# Mutating a nanobody against 6-carboxy-5,6,7,8-tetrahydropterin synthase

The target is the bacterial enzyme 6-carboxy-5,6,7,8-tetrahydropterin synthase. The site is a patch of helices and neighboring loops that mixes polar and hydrophobic side chains.

Target sequence: MPKWIVSKSIEIDASHIVEGYNGPCARLHGHRWRIEASIIVEKLNEIGIGIDFSEIKQKLENLNLDHQHLNDIISPATAESLAKYIFDTLKQQGLNVLKVTVWETPNNKIEYSDD

Starting nanobody: QVQLVESGGGSVQAGGSLRLSCAASGTTPNILQYGWFRQAPGKEREGVAALRTVASKPYYADSVKGRFTVSLDNAKNTVYLQMNSLKPEDTALYYCAASDINLPFRRMSKEADYWGQGTQVTVSA

Modelled complex:
């Protein structure tokens, strides 16, 4: 079956601590995270749009992750847990989520999917 | 739009228990957070308990910790507040609230998107 994959990202500034980690990053540390949702769309509307990018953006922004301490939201406060949290939330809201991608830094990413 | 309907209020003696229910209807998949609030006559509305619909990590006011338990049945879109070891100071009108945005607990009382009509809880000495 043909399908479209619509992706939208946002950037957030958030701090976290990963307890039990050995190394310089075991203390409170902040990152500029990039969060991307990839949504499977099988039908387009009358003007050829599957899902509006602004809808994806708004749903990500409603999670209110920017300027937060991630340990107050998820546990453990890892990129893996963040990706899963976002995935599960968007799926609950009725989106056909292919994957969620989280960049902790520009060169380090985690992708979460349940297939 | 979301509608919230509370039930389960009533009168009990100190030390007793009540279980409040809040049934949500409408665009409930957009809800990210539920909370319970209460207001006694002449006082400001205060937060009692809250939880997120994903990664259920409940928050409780210090005055109710260990006595009250909030829970959510996602299949029924119903949030519950189990209230044990009730005290006269727990007497208030109890409200259910919901939001399409994750809010810090302290901000939810003023910024939550949807509110129920309230259910009265009265605790006699």
């Amino acid at each position: 079956m043909p399908k479209w994959i619509v992706s939208k990202s946002i950037e957030i500034d958030a701090s976290h601590i990963v307890e039990g980690y050995n190394g310089p990053c075991a203390r409170l540390h902040g990152h500029r995270w990039r969060i991307e949702a990839s949504i499977i769309v099988e039908k387009l509307n009358e003007i050829g749009i599957g899902i509006d990018f602004s809808e994806i953006k708004q749903k990500l922004e409603n999670l209110n992750l920017d300027h937060q301490h991630l340990n107050d939201i998820i546990s453990p406060a890892t990129a893996e847990s963040l990706a899963k949290y976002i995935f599960d939330t968007l799926k609950q809201q009725g989106l056909n989520v292919l994957k969620v991608t989280v960049w902790e830094t520009p060169n380090n990413k985690i992708e979460y999917s349940d297939d | 739009q979301v509608q919230l309907v509370e039930s389960g209020g009533g009168s009990v003696q100190a030390g007793g228990s009540l279980r409040l229910s809040c049934a949500a209807s409408g665009t409930t998949p957009n809800i990210l957070q539920y909370g319970w609030f209460r207001q006694a006559p002449g006082k400001e509305r205060e937060g009692v308990a809250a939880l997120r619909t994903v990664a259920s990590k409940p928050y409780y006011a210090d005055s109710v910790k260990g006595r009250f338990t909030v829970s959510l049945d996602n299949a029924k879109n119903t949030v519950y507040l189990q209230m044990n070891s009730l005290k006269p100071e727990d007497t208030a009108l109890y409200y259910c609230a919901a939001s399409d945005i994750n809010l810090p607990f302290r901000r939810m009382s003023k910024e939550a998107d949807y509110w129920g009509q309230g259910t009265q809880v009265t605790v006699s000495a």

Residues are numbered sequentially along each chain, not by an antibody convention. All structures and binding changes here are a model's predictions, not experimental observations. Each mutant is made from the running best and compared with it, beginning with the starting nanobody.

## N30K

Q: What happens when CDR1 takes a lysine at position 30?

A: N30K is a predicted loss. The original asparagine only grazes target K59 and Q93, and the model cannot place the mutant with confidence. A positive charge near target K59 may be unwelcome.

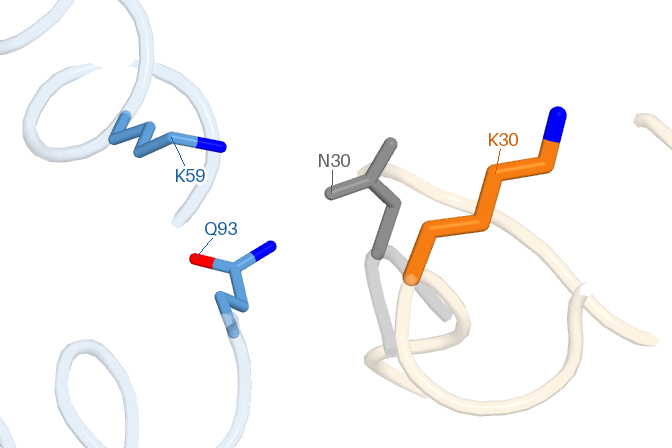
N30K beside target K59 and Q93, with the old side chain gray, the new one orange and target residues blue. In every panel, a dashed line is a polar contact in that particular model; the text goes by what most predictions agree on, which may be fewer bonds.

## I101V

Q: How does I101V, which removes one carbon in CDR3, fare?

A: Predicted affinity is about the same, and I101 stays. Both side chains rest against target N62, so the extra carbon seems to contribute little.

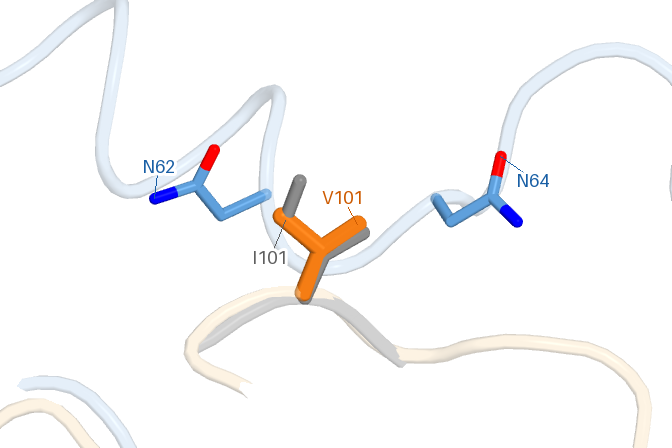
I101V with target N62 and N64.

## I31T

Q: What does a small polar residue, I31T, do in CDR1?

A: The mutant is far less likely to bind, by the model. I31 hydrogen-bonds to target Q92 through its backbone, which threonine could also do, yet no reliable pose emerges. That bond alone does not explain the result.

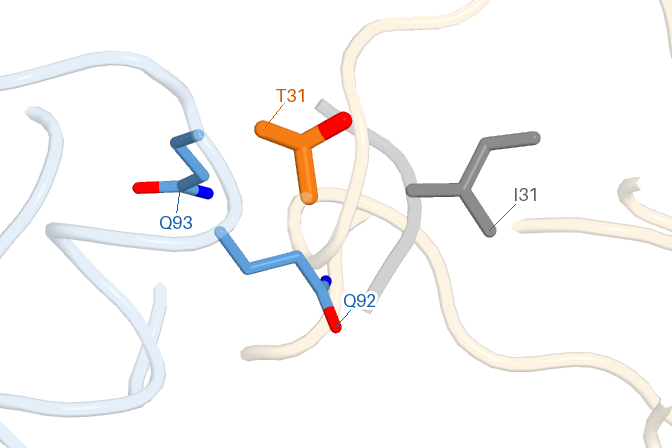
I31T laid onto the earlier design's pose, with target Q92 and Q93.

## N30Q

Q: What if N30Q lengthens the amide side chain in CDR1?

A: It scores level with the running best and is not kept. Glutamine turns a glancing contact into hydrogen bonds with target Q93. Binder P29 also bonds to target Q92, and binder R52 reaches target L63 and Y85. More contacts need not mean higher predicted affinity.

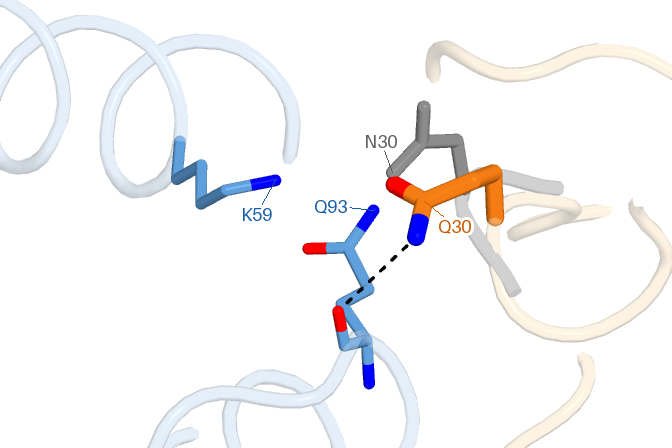
N30Q with target K59 and Q93.

## I101L

Q: I101L moves the side chain's branch point. What follows?

A: Predicted affinity is lower. Leucine still lies against target N62, so the contacts offer no explanation. Isoleucine and valine both branch next to the backbone, which may suit this stretch of CDR3.

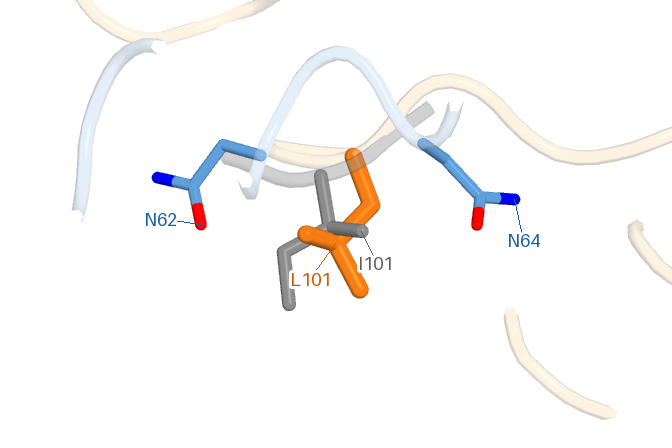
I101L with target N62 and N64.

## T53V

Q: How does T53V, replacing a hydroxyl with a methyl in CDR2, compare?

A: The computed outcome is a draw, and T53 remains. Threonine's hydrogen bond to target Q92 gives way to faint contacts with target Y85, T89 and Q92, and binder I31 loses its bond too. Possibly in compensation, binder R52 bonds to the backbone of target L63 and N64, and binder K57 meets target D72.

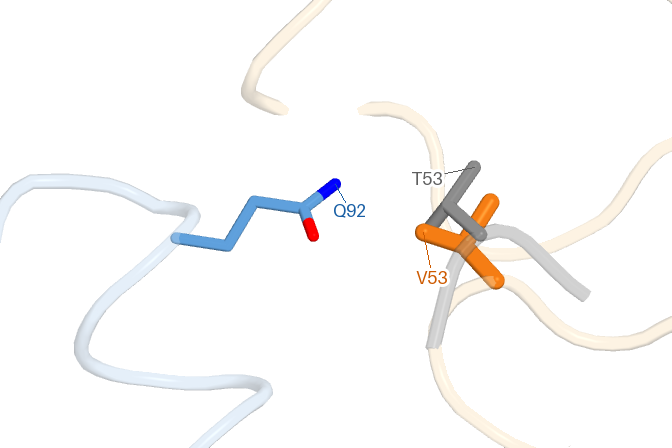
T53V with target Q92.

## I31E

Q: What comes of a negative charge in CDR1, I31E?

A: It is a large predicted loss. The model finds no dependable pose in which to assess the old backbone bond to target Q92. Like threonine, glutamate gives up isoleucine's hydrophobic bulk.

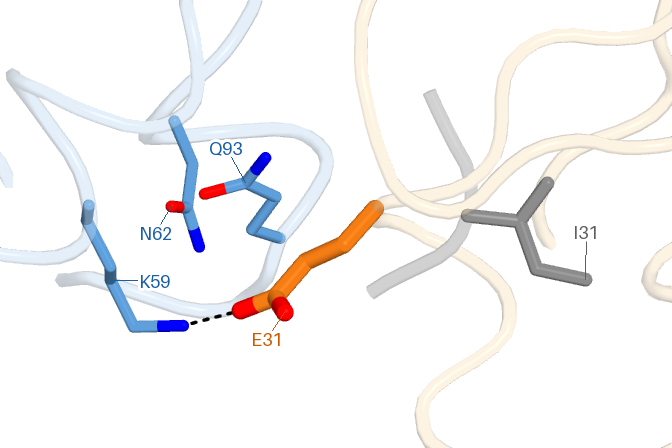
I31E with target K59, N62 and Q93.

## I31G

Q: And if I31G removes that side chain altogether?

A: The mutant scores far below the running best, and its placement is again uncertain. Polar, charged and absent side chains all fare similarly, suggesting that isoleucine helps shape CDR1, beyond its backbone bond to target Q92.

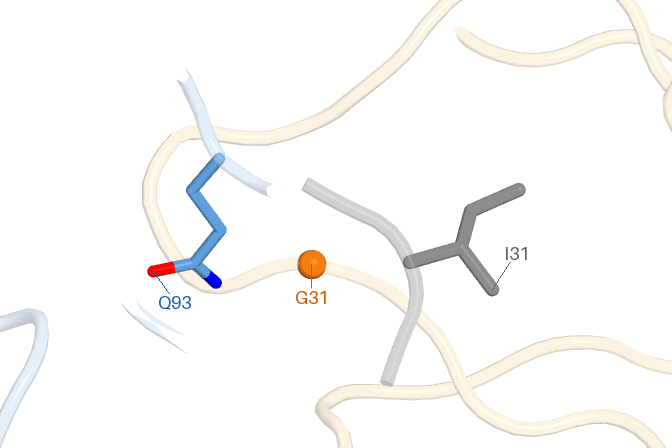
I31G laid onto the earlier design's pose, with target Q93.

## L32T

Q: What is the effect of L32T, one step along CDR1?

A: It is computed to be strongly unfavorable. Leucine nestles against target N62 and L63, whereas the mutant has no convincing pose. Threonine is probably too short and polar to cover the target's leucine.

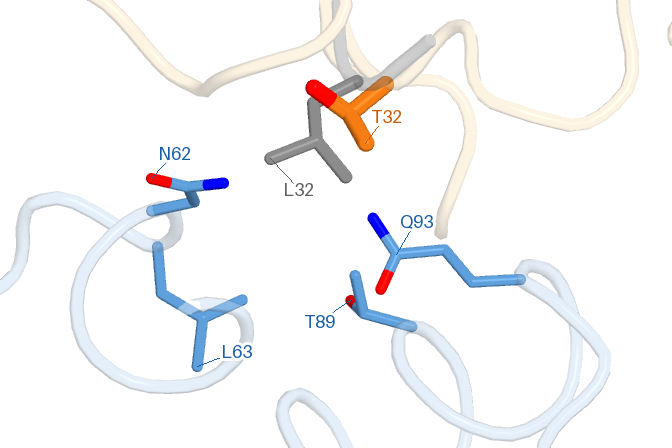
L32T with target N62, L63, T89 and Q93.

## T53R

Q: How does a long, charged residue, T53R, fare in CDR2?

A: It is less likely to bind, by the model. Arginine only brushes target Q92, and the bonds to it from binder positions 53 and 31 disappear. Valine loses these too without a penalty, so arginine's size, its charge or the lack of replacement contacts may be responsible.

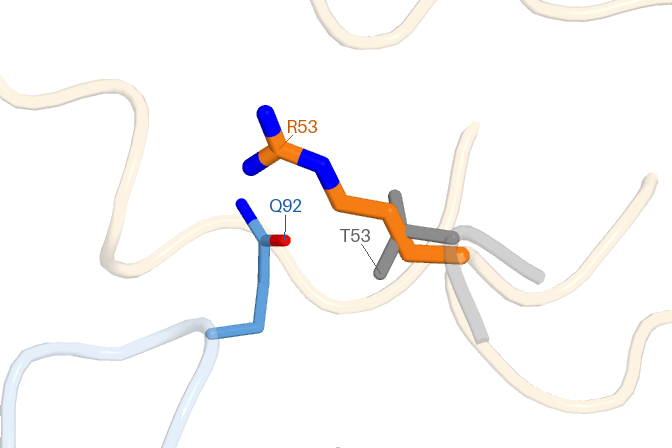
T53R with target Q92.

## V54F

Q: What happens when V54F puts an aromatic ring in CDR2?

A: Predicted affinity is higher, and this mutant becomes the running best. Valine touches target Y85, D88 and T89; phenylalanine extends the coverage to Q92. Binder R52 gains bonds to the backbone of target L63 and N64, and binder A55 settles against target I73. Binder I31 and T53 lose their bonds to target Q92, so the broader packing, with these shifts, appears to outweigh them.

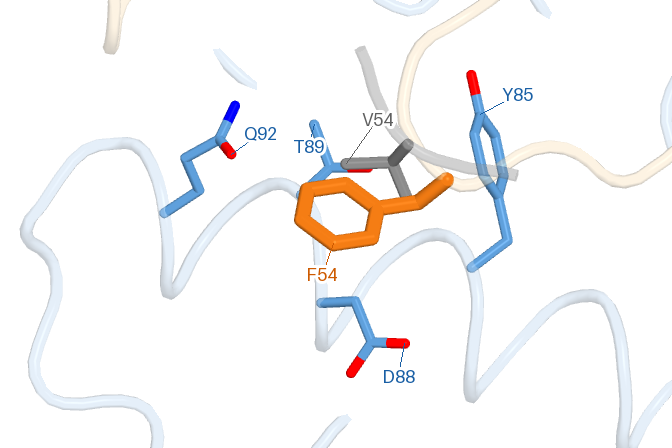
V54F with target Y85, D88, T89 and Q92.

## P29R

Q: With F54 in place, what does P29R do in CDR1?

A: It brings a predicted gain and joins the running best. Proline hardly reaches target Q92 and Q93, while arginine lies against Q93. Its length probably closes the gap, though removing proline may also relax the loop.

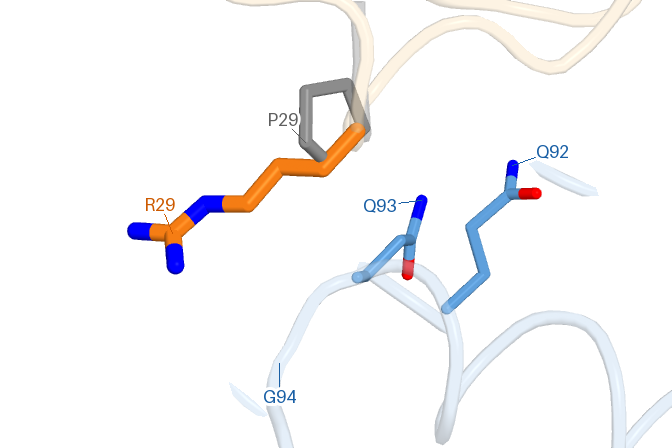
P29R with target Q92, Q93 and G94.

## R29K

Q: How does lysine compare with that arginine in R29K?

A: Predicted affinity is essentially unchanged, and R29 stays. Lysine makes the same contact with target Q93, suggesting that either long, basic side chain serves.

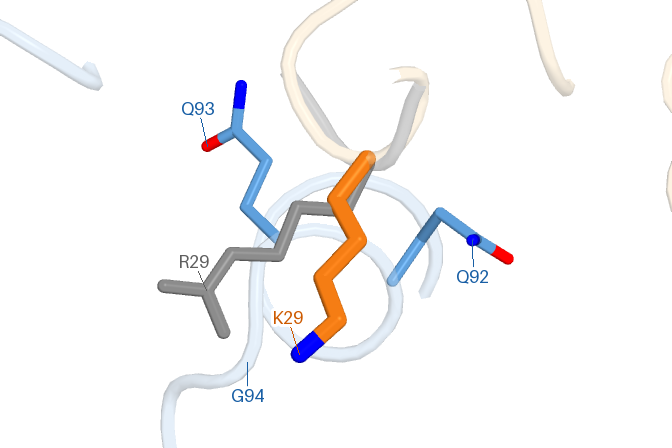
R29K with target Q92, Q93 and G94.

## N102H

Q: What results from N102H, a polar ring in CDR3?

A: The mutant scores below the running best. Asparagine's side chain hydrogen-bonds to target Y85 and the backbone of target L63. Histidine loses both bonds, though it keeps the main-chain bonds to target N62 and N64 and presses against L63 and N64. Binder R52 now bonds to target Y85. The ring may be an awkward fit here.

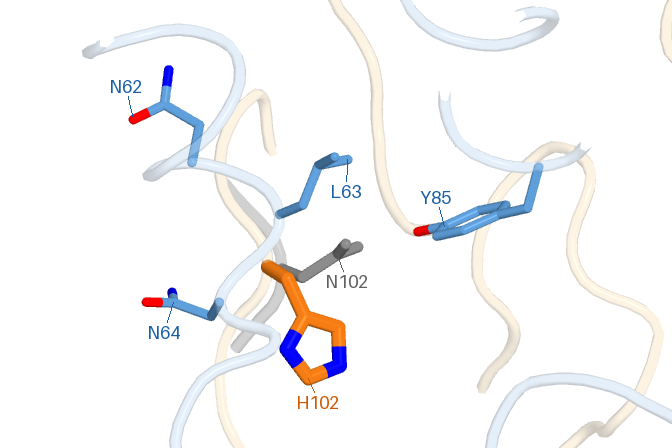
N102H with target N62, L63, N64 and Y85.

## N102V

Q: What about a small hydrophobic residue there, N102V?

A: It is computed to be favorable and enters the running best. Valine gives up the same side-chain bonds as histidine, retaining the main-chain bonds and the contact with target L63. Binder R52 both bonds to and leans on target Y85, while binder F54 leaves it. The contrast with histidine suggests that a compact, nonpolar group suits the space beside target L63.

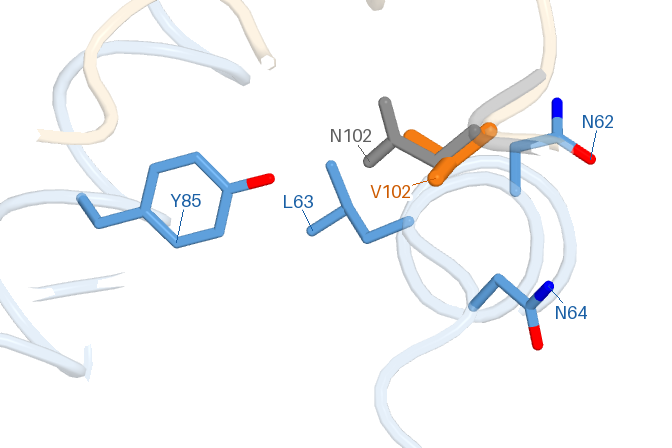
N102V with target N62, L63, N64 and Y85.

## A55L

Q: What does extra hydrophobic bulk, A55L, do in CDR2?

A: Predicted affinity is lower. Alanine sits against target I73 and Y85, whereas leucine touches I74 and Y85. Binder S56 loses its bonds to the backbone of target I73 and S75, and binder R52 no longer rests on target Y85. The larger residue seems to push the loop away.

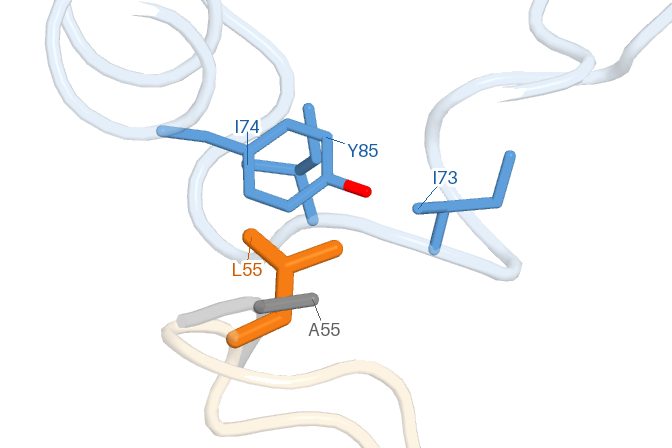
A55L with target I73, I74 and Y85.

## A55D

Q: How does an acid at that position, A55D, fare?

A: It is a large predicted loss. Aspartate gives up alanine's packing and lies near target D88, where like charges probably repel. Binder F54 regains target Y85, but binder R52 loses its packing there, S56 its bond to target I73, and K57 its contact with target I74.

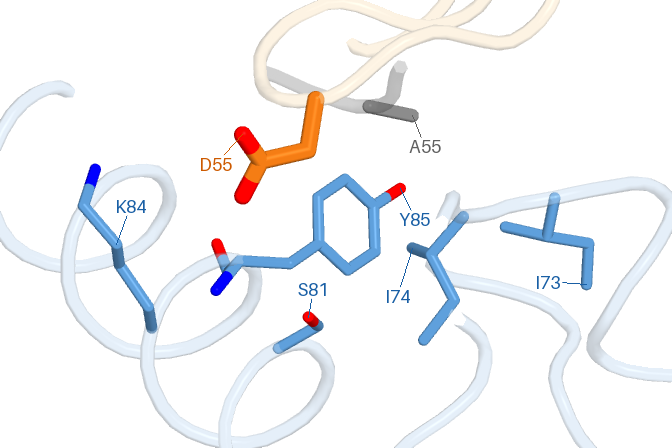
A55D with target I73, I74, S81, K84 and Y85.

## The final design

The overall best carries V54F, P29R and N102V. Its predicted affinity is far higher than the start's, and its interface is modelled with confidence.

Final sequence: QVQLVESGGGSVQAGGSLRLSCAASGTTRNILQYGWFRQAPGKEREGVAALRTFASKPYYADSVKGRFTVSLDNAKNTVYLQMNSLKPEDTALYYCAASDIVLPFRRMSKEADYWGQGTQVTVSA

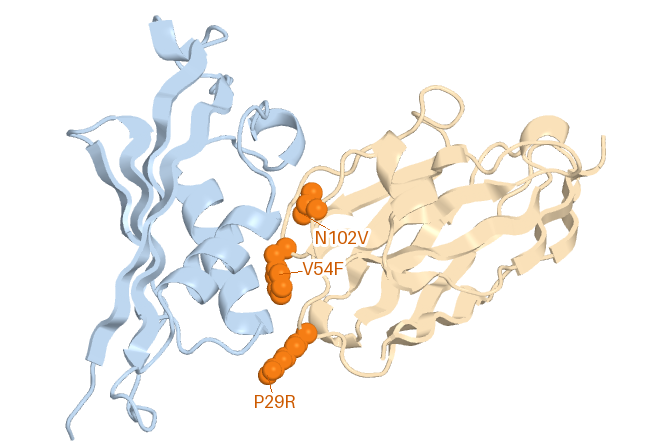
The final complex, with the target pale blue, the binder pale orange and side chains that differ from the start as orange spheres.

## What this target wants

In CDR1, the predictions favor a long, basic residue at position 29 against target Q93, isoleucine at 31, and leucine at 32 over target N62 and L63. Position 30 accepts either amide.

In CDR2, they favor phenylalanine at 54 across target D88, T89 and Q92, with compact residues on both sides: threonine or valine at 53 and alanine at 55. Binder R52 bridges target Y85 and the backbone of L63 and N64, while binder S56 and K57 hold the target's N71 to S75 stretch, although these three binder positions are untested by mutation.

In CDR3, they favor isoleucine or valine at 101 against target N62, and valine at 102, where the main chain bonds to target N62 and N64.

They disfavor lysine at 30, arginine at 53, leucine at 55 or 101, and histidine at 102. The largest predicted penalties come from giving up the hydrophobic side chains at binder 31 and 32, or placing an acid at 55 near target D88.